# Mutating an antibody Fv against the exodeoxyribonuclease 7 small subunit

The starting design was a 238-residue antibody Fv that lay against a helical stretch and the N-terminal loop of its target, the exodeoxyribonuclease 7 small subunit from Advenella.

Target sequence: MTENAKTDTVALPDQFEAALGELESIVTQMEDNSMSLEASIAAYERGVRLARVCQDKLDTAEQQISVLRNNMLVPLGETGSSES

Starting design: VH: QVQLVESGGGVVRPGRSLRLSCAASGFTFSNYGFNWVRQAPGKGLEWVAYINSDGSKKYYRDSVKGRFTISRDDSKNTLYLQMNSLRTEDTAVYYCARNAKGLFFLDLGNYSIKVWGLGTTVTVSS VL: DIVMTQSPLSLSVTPGEPASISCRSSQSLLESYIFITVDWYLQKPGHSPQLLIYLESVRSSGVPDRFSGSGSGTEYTLKISRVEAEDVGVYYCMQNSQYSRTFGQGTKLEIK

Predicted starting complex, target first:
Amino acid sequence: MTENAKTDTVALPDQFEAALGELESIVTQMEDNSMSLEASIAAYERGVRLARVCQDKLDTAEQQISVLRNNMLVPLGETGSSES
Amino acid sequence: QVQLVESGGGVVRPGRSLRLSCAASGFTFSNYGFNWVRQAPGKGLEWVAYINSDGSKKYYRDSVKGRFTISRDDSKNTLYLQMNSLRTEDTAVYYCARNAKGLFFLDLGNYSIKVWGLGTTVTVSS
Amino acid sequence: DIVMTQSPLSLSVTPGEPASISCRSSQSLLESYIFITVDWYLQKPGHSPQLLIYLESVRSSGVPDRFSGSGSGTEYTLKISRVEAEDVGVYYCMQNSQYSRTFGQGTKLEIK
């Protein structure tokens, strides 16, 4: 049984840019065909975890953008100074 | 705003049935999996059931298998829990709970529970 | 089923001091053929639960950096570097996969 080298040996990045950078590195390593089967499985699992971090950060940003668009679309004069 | 509102709780006798509903708003319902999680008075959280985003997979804790059915109606943005053959140990607050968004480019769900409703109370007593 | 056992079950902490909560699984989550992760949740008095930490160590949006998570295999830990009054409540670890979710029994945190 191949041991699953989950995040427990190396903590996941908490920032989008770091998570994306590491994900890109893993993809490059896998493209080189230099990895054993066991290493490829571990890289795939770490890549999935990194992608979840990236997706969470994108979802947060998308929600923030949606709030900004809604505030900008409120009619002038009726909601100016009272807009929360 | 993202919101989950449960309804359908009440007081029933053992052996009876009850159907819980959870109305969802503020997000695209079909993108997410959902859970029911319950909490007996003075006790901890207990997972009850899960349904994935397209409804093709449903899972239950062992103690409710065969008695409870989770379902979803995406046209109404509503999650359901049909509870049959209720027992006194099913007495709890039942929470509707939405998973975090899954990975759209991989065939893997995200099972962390990001959004919770306020709960609806089910009391099963003689 | 995987059992998650929390320790301690109750904690009383002076404001500004650290706190640590452990969660142990009945079997190694690394030995599974399925993808299993660990989350931490906080239920403040009178409120629904909220996600604090996912993927063992990643803070959910809006969670202060005084919260941190770690662990592997059978042992998982939530740490609060400096406890504040708003941190009062019951903390739950949870293992999760596509098939099941299992909560620990909870750890009640109170302020001295």

Nothing was measured in a laboratory: every structure and every effect was computed. Numbering is sequential along each chain. Binder residues are marked VH or VL, and unmarked residues belong to the target.

In CDR-H3, VH Leu103 rested on Ala51 and Arg52, VH Leu108 on Val48 and VH Lys101 on Asp59, while VH Lys114 formed a salt bridge with Asp56. In CDR-L1, VL Phe35 lay across Glu45, Val48 and Arg49. CDR-L2 covered Leu12 and formed salt bridges from VL Glu56 to Arg49 and from VL Arg59 to Asp14. Each candidate was built from, and compared with, the best design so far, termed the reference.

## 1. VH Y111T

Modelled with the target, the VH Y111T candidate was seemingly a stronger binder, and it became the reference. Both side chains at this CDR-H3 position only grazed Arg52. However, packing on Val48 passed from VH Leu108 to VH Leu106, and a backbone hydrogen bond to Arg52 passed from VH Gly109 to VH Asn110. Removing the ring may have let the loop settle differently.

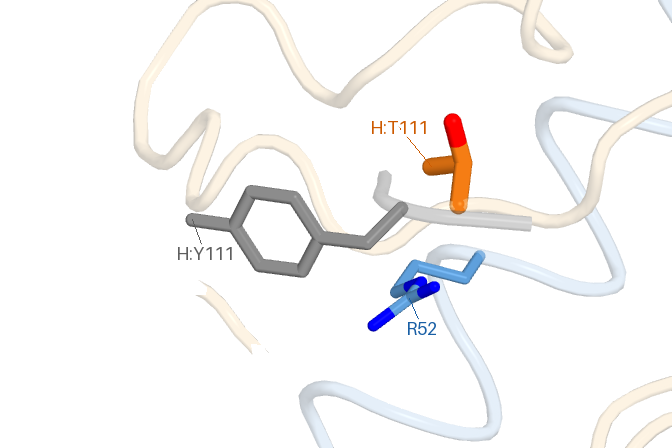
VH Y111T beside Arg52, with the old side chain gray, the new one orange and the target residue blue. Each close-up shows one of several predicted models, with close polar atoms joined by dashes; the discussion ignores those that don't recur across predictions.

## 2. VL R59Y

The predicted binding outcome for VL R59Y was a large loss, and the reference stood. In CDR-L2, the arginine had held Asp14 through packing, a salt bridge and a backbone hydrogen bond. The candidate could not be placed reliably, perhaps because neutral tyrosine cannot replace that charge pair.

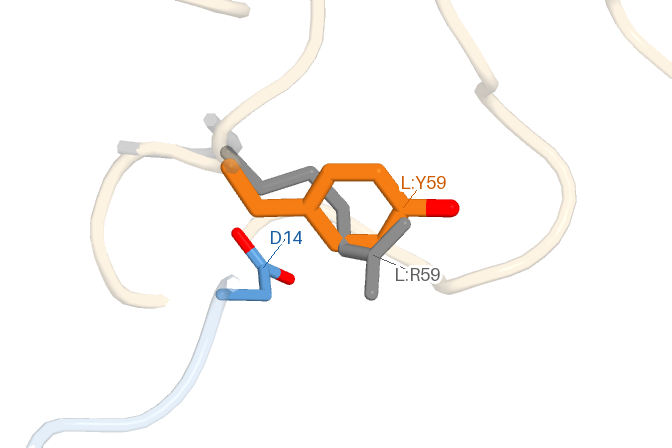
VL R59Y overlaid on the reference pose, with Asp14.

## 3. VH K101L

Given VH K101L, the Fv was expected to bind far worse, and the mutation was dropped. The CDR-H3 lysine had lain against Asp59, whereas no dependable arrangement emerged for leucine. A positive charge plausibly suited this acidic neighbour, although no salt bridge between them had been seen.

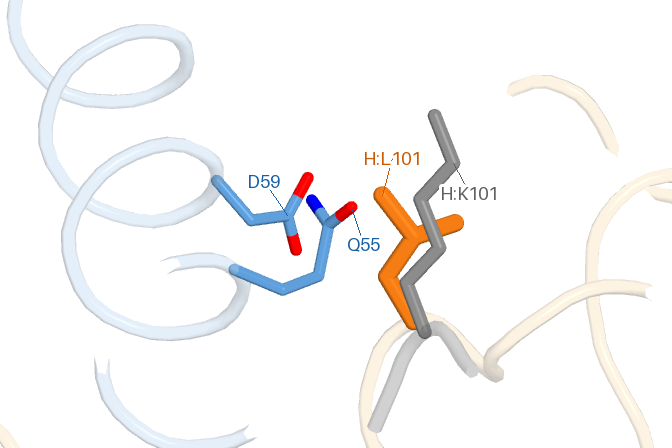
VH K101L overlaid on the reference pose, with Gln55 and Asp59.

## 4. VH G26T

Engineered into the reference, VH G26T was predicted to tighten binding and was carried forward. The CDR-H1 glycine had only brushed Gln63, and threonine made no consistent contact with the target. The contacts did not explain the gain.

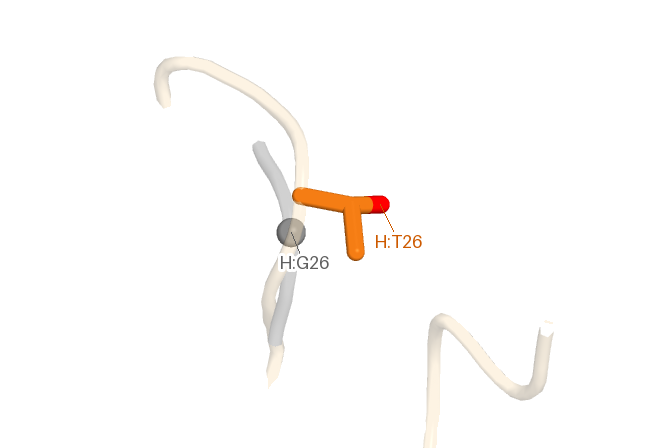
VH G26T, with no target residue near enough to be drawn.

## 5. VL T37D

In the modelled complex, VL T37D appeared to be a stronger binder, and it became the reference. The CDR-L1 threonine had scarcely reached Arg49 and Arg52, whereas aspartate formed a salt bridge with Arg52. A carboxylate beside this basic patch probably outweighed the loss of hydrogen bonds from the VH Asn110 side chain to Arg52 and from VL Ser57 to the Leu12 backbone.

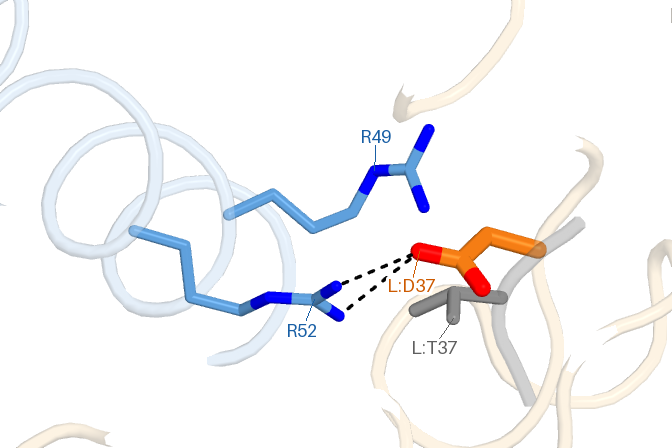
VL T37D with Arg49 and Arg52.

## 6. VH L103E

Against the reference, the computed outcome for VH L103E was a loss of binding, so leucine stayed. It had packed against Ala51, Arg52 and Gln55, while glutamate found no stable contact, and VH Phe104 took up Ala51. Despite the nearby arginine, this site seemed to prefer a nonpolar side chain to a charge partner.

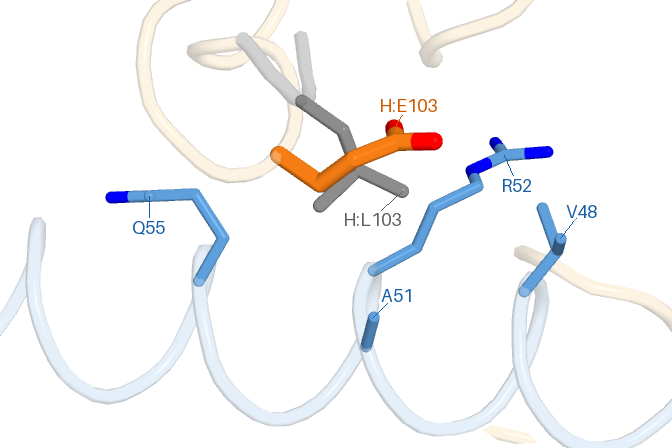
VH L103E with Val48, Ala51, Arg52 and Gln55.

## 7. VH G102V

With VH G102V, the Fv was predicted to bind far worse, and the candidate was set aside. Both residues made only marginal contact with Gln55. VH Lys101 gained a salt bridge with Glu62, but VL Tyr33 lost its hold on Arg49, and VL Ile34 left Glu45. Glycine may have permitted a CDR-H3 conformation that branched valine disfavours.

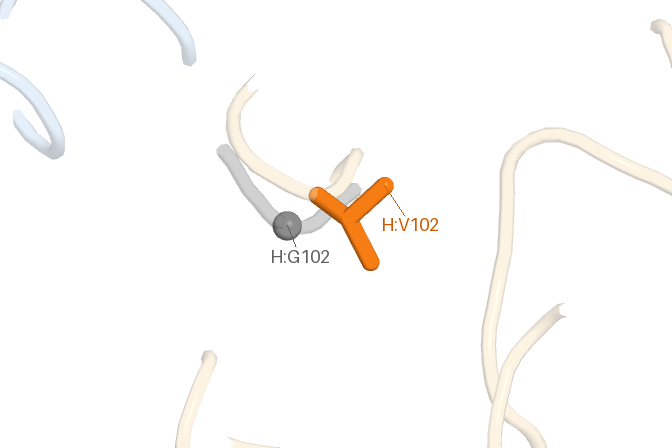
VH G102V, with no target residue within drawing range.

## 8. VL L55H

Introduced into CDR-L2, VL L55H greatly loosened predicted binding and was not kept. Histidine met the same residues as leucine: Leu12, Arg49 and Arg52. Some contacts formed elsewhere, but the backbone hydrogen bonds from VH Asn110 to Arg52 and from VL Tyr33 to Arg49 disappeared. A flat, polar ring probably fitted here less well than an aliphatic branch.

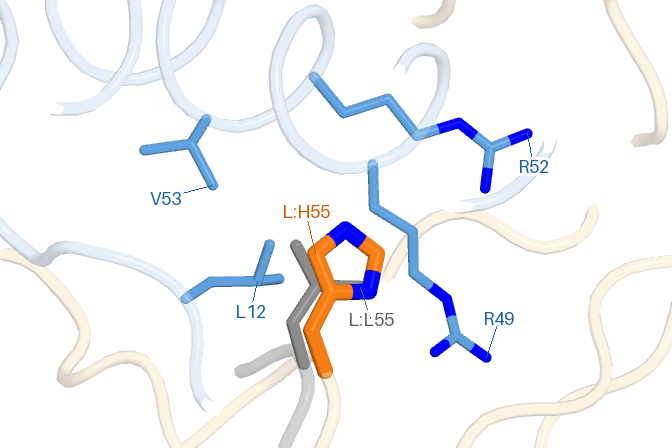
VL L55H with Leu12, Arg49, Arg52 and Val53.

## 9. VL L30I

As modelled, the VL L30I candidate seemed to bind about as well as the reference, which was retained. The CDR-L1 leucine had no lasting contact in the reference, while isoleucine lay against Lys6 and Thr7. Extra packing on this possibly flexible end of the target apparently added little.

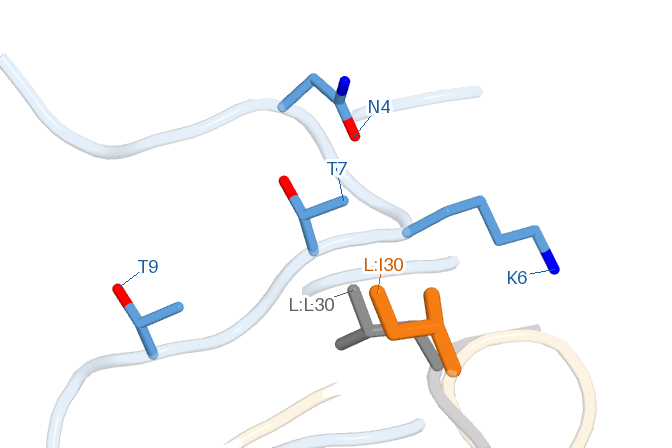
VL L30I with Asn4, Lys6, Thr7 and Thr9.

## 10. VH L103Q

For VH L103Q, the predicted outcome was a large loss of binding, leaving the reference unchanged. Glutamine kept the contact with Ala51 but gave up Arg52 and Gln55, and VL Tyr33 came away from Arg49. Since both glutamate and glutamine fared poorly, the likely cause was lost hydrophobic packing more than charge.

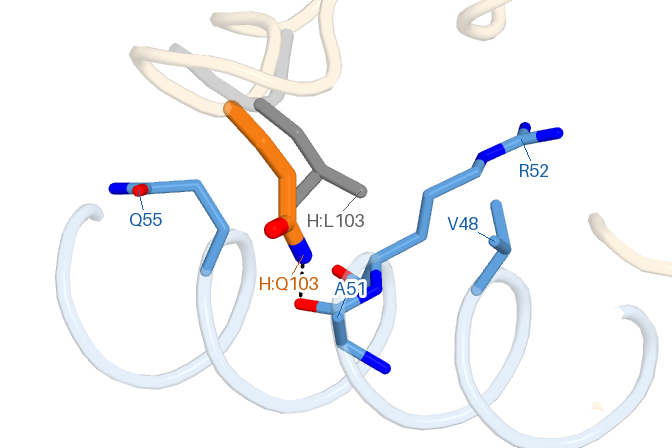
VH L103Q with Val48, Ala51, Arg52 and Gln55.

## 11. VH N110A

Given VH N110A, the Fv was expected to bind worse, and asparagine was retained. Its backbone had hydrogen-bonded to Arg52, which alanine only skimmed. Alanine has the same backbone groups, so the asparagine side chain may have helped to position this part of CDR-H3.

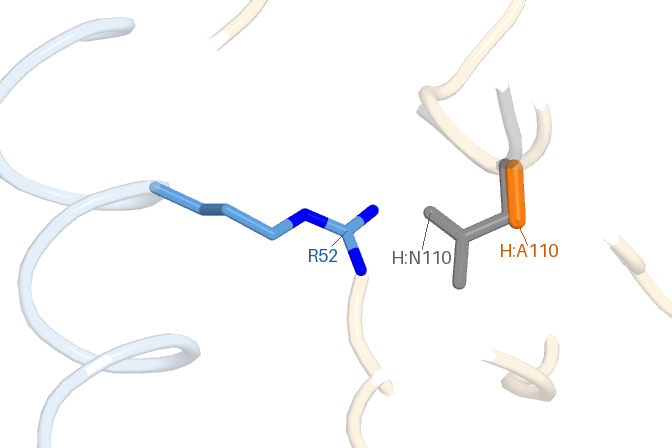
VH N110A with Arg52.

## 12. VL V58T

Built into the reference, VL V58T loosened computed binding and was discarded. The CDR-L2 valine had nestled against Leu12 and Val53, whereas threonine hardly engaged them, and neighbouring VL Arg59 lost its packing on Asp14 and its backbone hydrogen bond to Lys57. Valine and threonine are similar in shape, which suggested that a hydroxyl was ill suited to this hydrophobic patch.

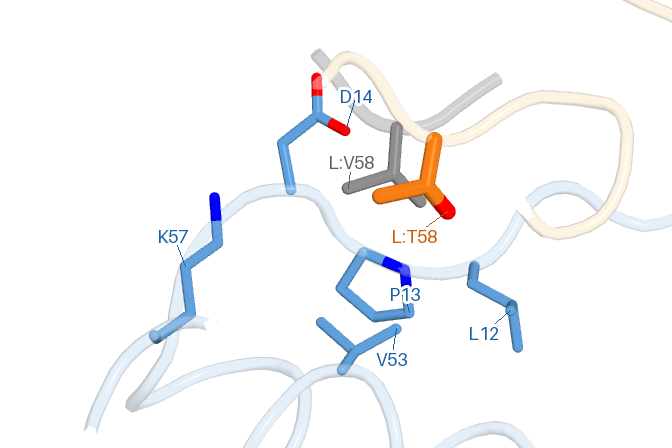
VL V58T with Leu12, Pro13, Asp14, Val53 and Lys57.

## 13. VL S57L

The modelled VL S57L candidate was seemingly a far weaker binder and went no further. The CDR-L2 serine had lightly touched Ala11, Leu12 and Asp14. Leucine packed against Leu12, and VL Asp37 gained a salt bridge with Arg49, but backbone hydrogen bonds to Asp14, Arg49 and Arg52 were lost. The added bulk may have shifted the wider interface.

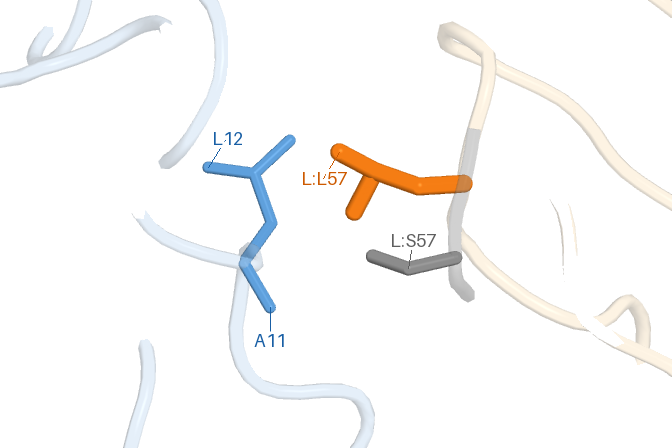
VL S57L with Ala11 and Leu12.

## 14. VL L55W

The computed binding outcome for VL L55W was a large loss, and the reference stood. Leucine had sat among Leu12, Arg49 and Arg52, but no trustworthy placement was found with tryptophan. Together with the histidine result, this suggested a site poorly shaped for aromatic rings.

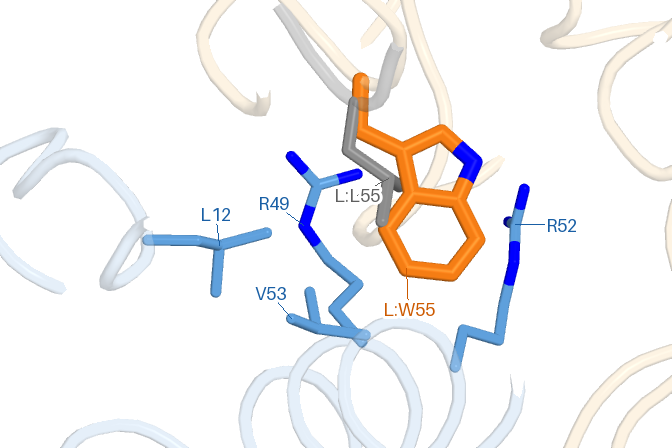
VL L55W overlaid on the reference pose, with Leu12, Arg49, Arg52 and Val53.

## 15. VL Y54K

With VL Y54K, the Fv was predicted to bind far worse, and the mutation was rejected. This framework tyrosine had both packed against and hydrogen-bonded to Asp56, while the candidate's position on the target was uncertain. Lysine could in principle pair with aspartate, but it probably could not replace a rigid ring and its well-placed hydroxyl.

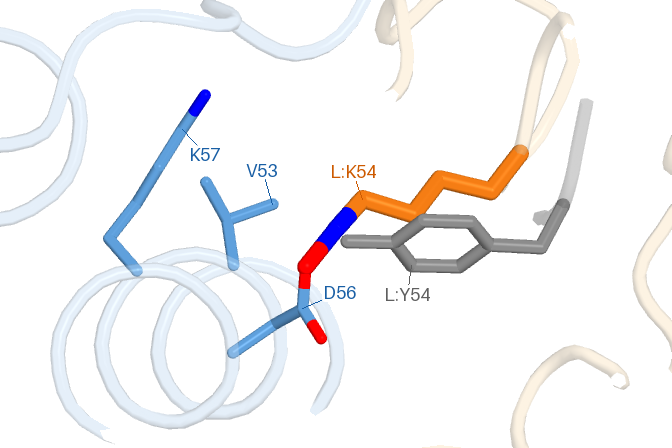
VL Y54K overlaid on the reference pose, with Val53, Asp56 and Lys57.

## The final design and the target's preferences

The best design combined VH Y111T, VH G26T and VL T37D. It was predicted to bind far better than the starting design, with moderate confidence in the modelled interface.

Final design: VH: QVQLVESGGGVVRPGRSLRLSCAASTFTFSNYGFNWVRQAPGKGLEWVAYINSDGSKKYYRDSVKGRFTISRDDSKNTLYLQMNSLRTEDTAVYYCARNAKGLFFLDLGNTSIKVWGLGTTVTVSS VL: DIVMTQSPLSLSVTPGEPASISCRSSQSLLESYIFIDVDWYLQKPGHSPQLLIYLESVRSSGVPDRFSGSGSGTEYTLKISRVEAEDVGVYYCMQNSQYSRTFGQGTKLEIK

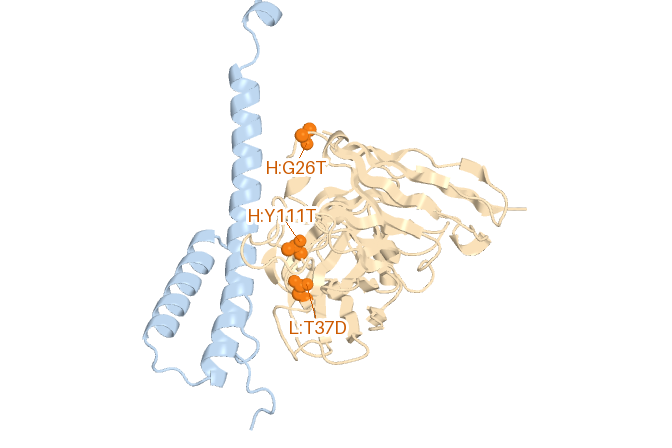
The final complex, with the target pale blue, the binder pale orange and the side chains that differ from the start as orange spheres.

The predictions favoured a binder that complemented the target's charges: VL Asp37 and VL Glu56 opposite Arg52 and Arg49, VL Arg59 opposite Asp14, and VH Lys114, with VL Tyr54, at Asp56. They also favoured aliphatic side chains, with VH Leu103 on the helix and VL Leu55 and VL Val58 around Leu12. Keeping VH Lys101, small residues at VH 102 and VL 57, and the backbone hydrogen bonds of VH Asn110 and VL Tyr33 also appeared useful. They disfavoured polar groups at the aliphatic sites, rings at VL 55, added bulk at the small positions and removal of the tyrosine or arginine that held Asp56 and Asp14.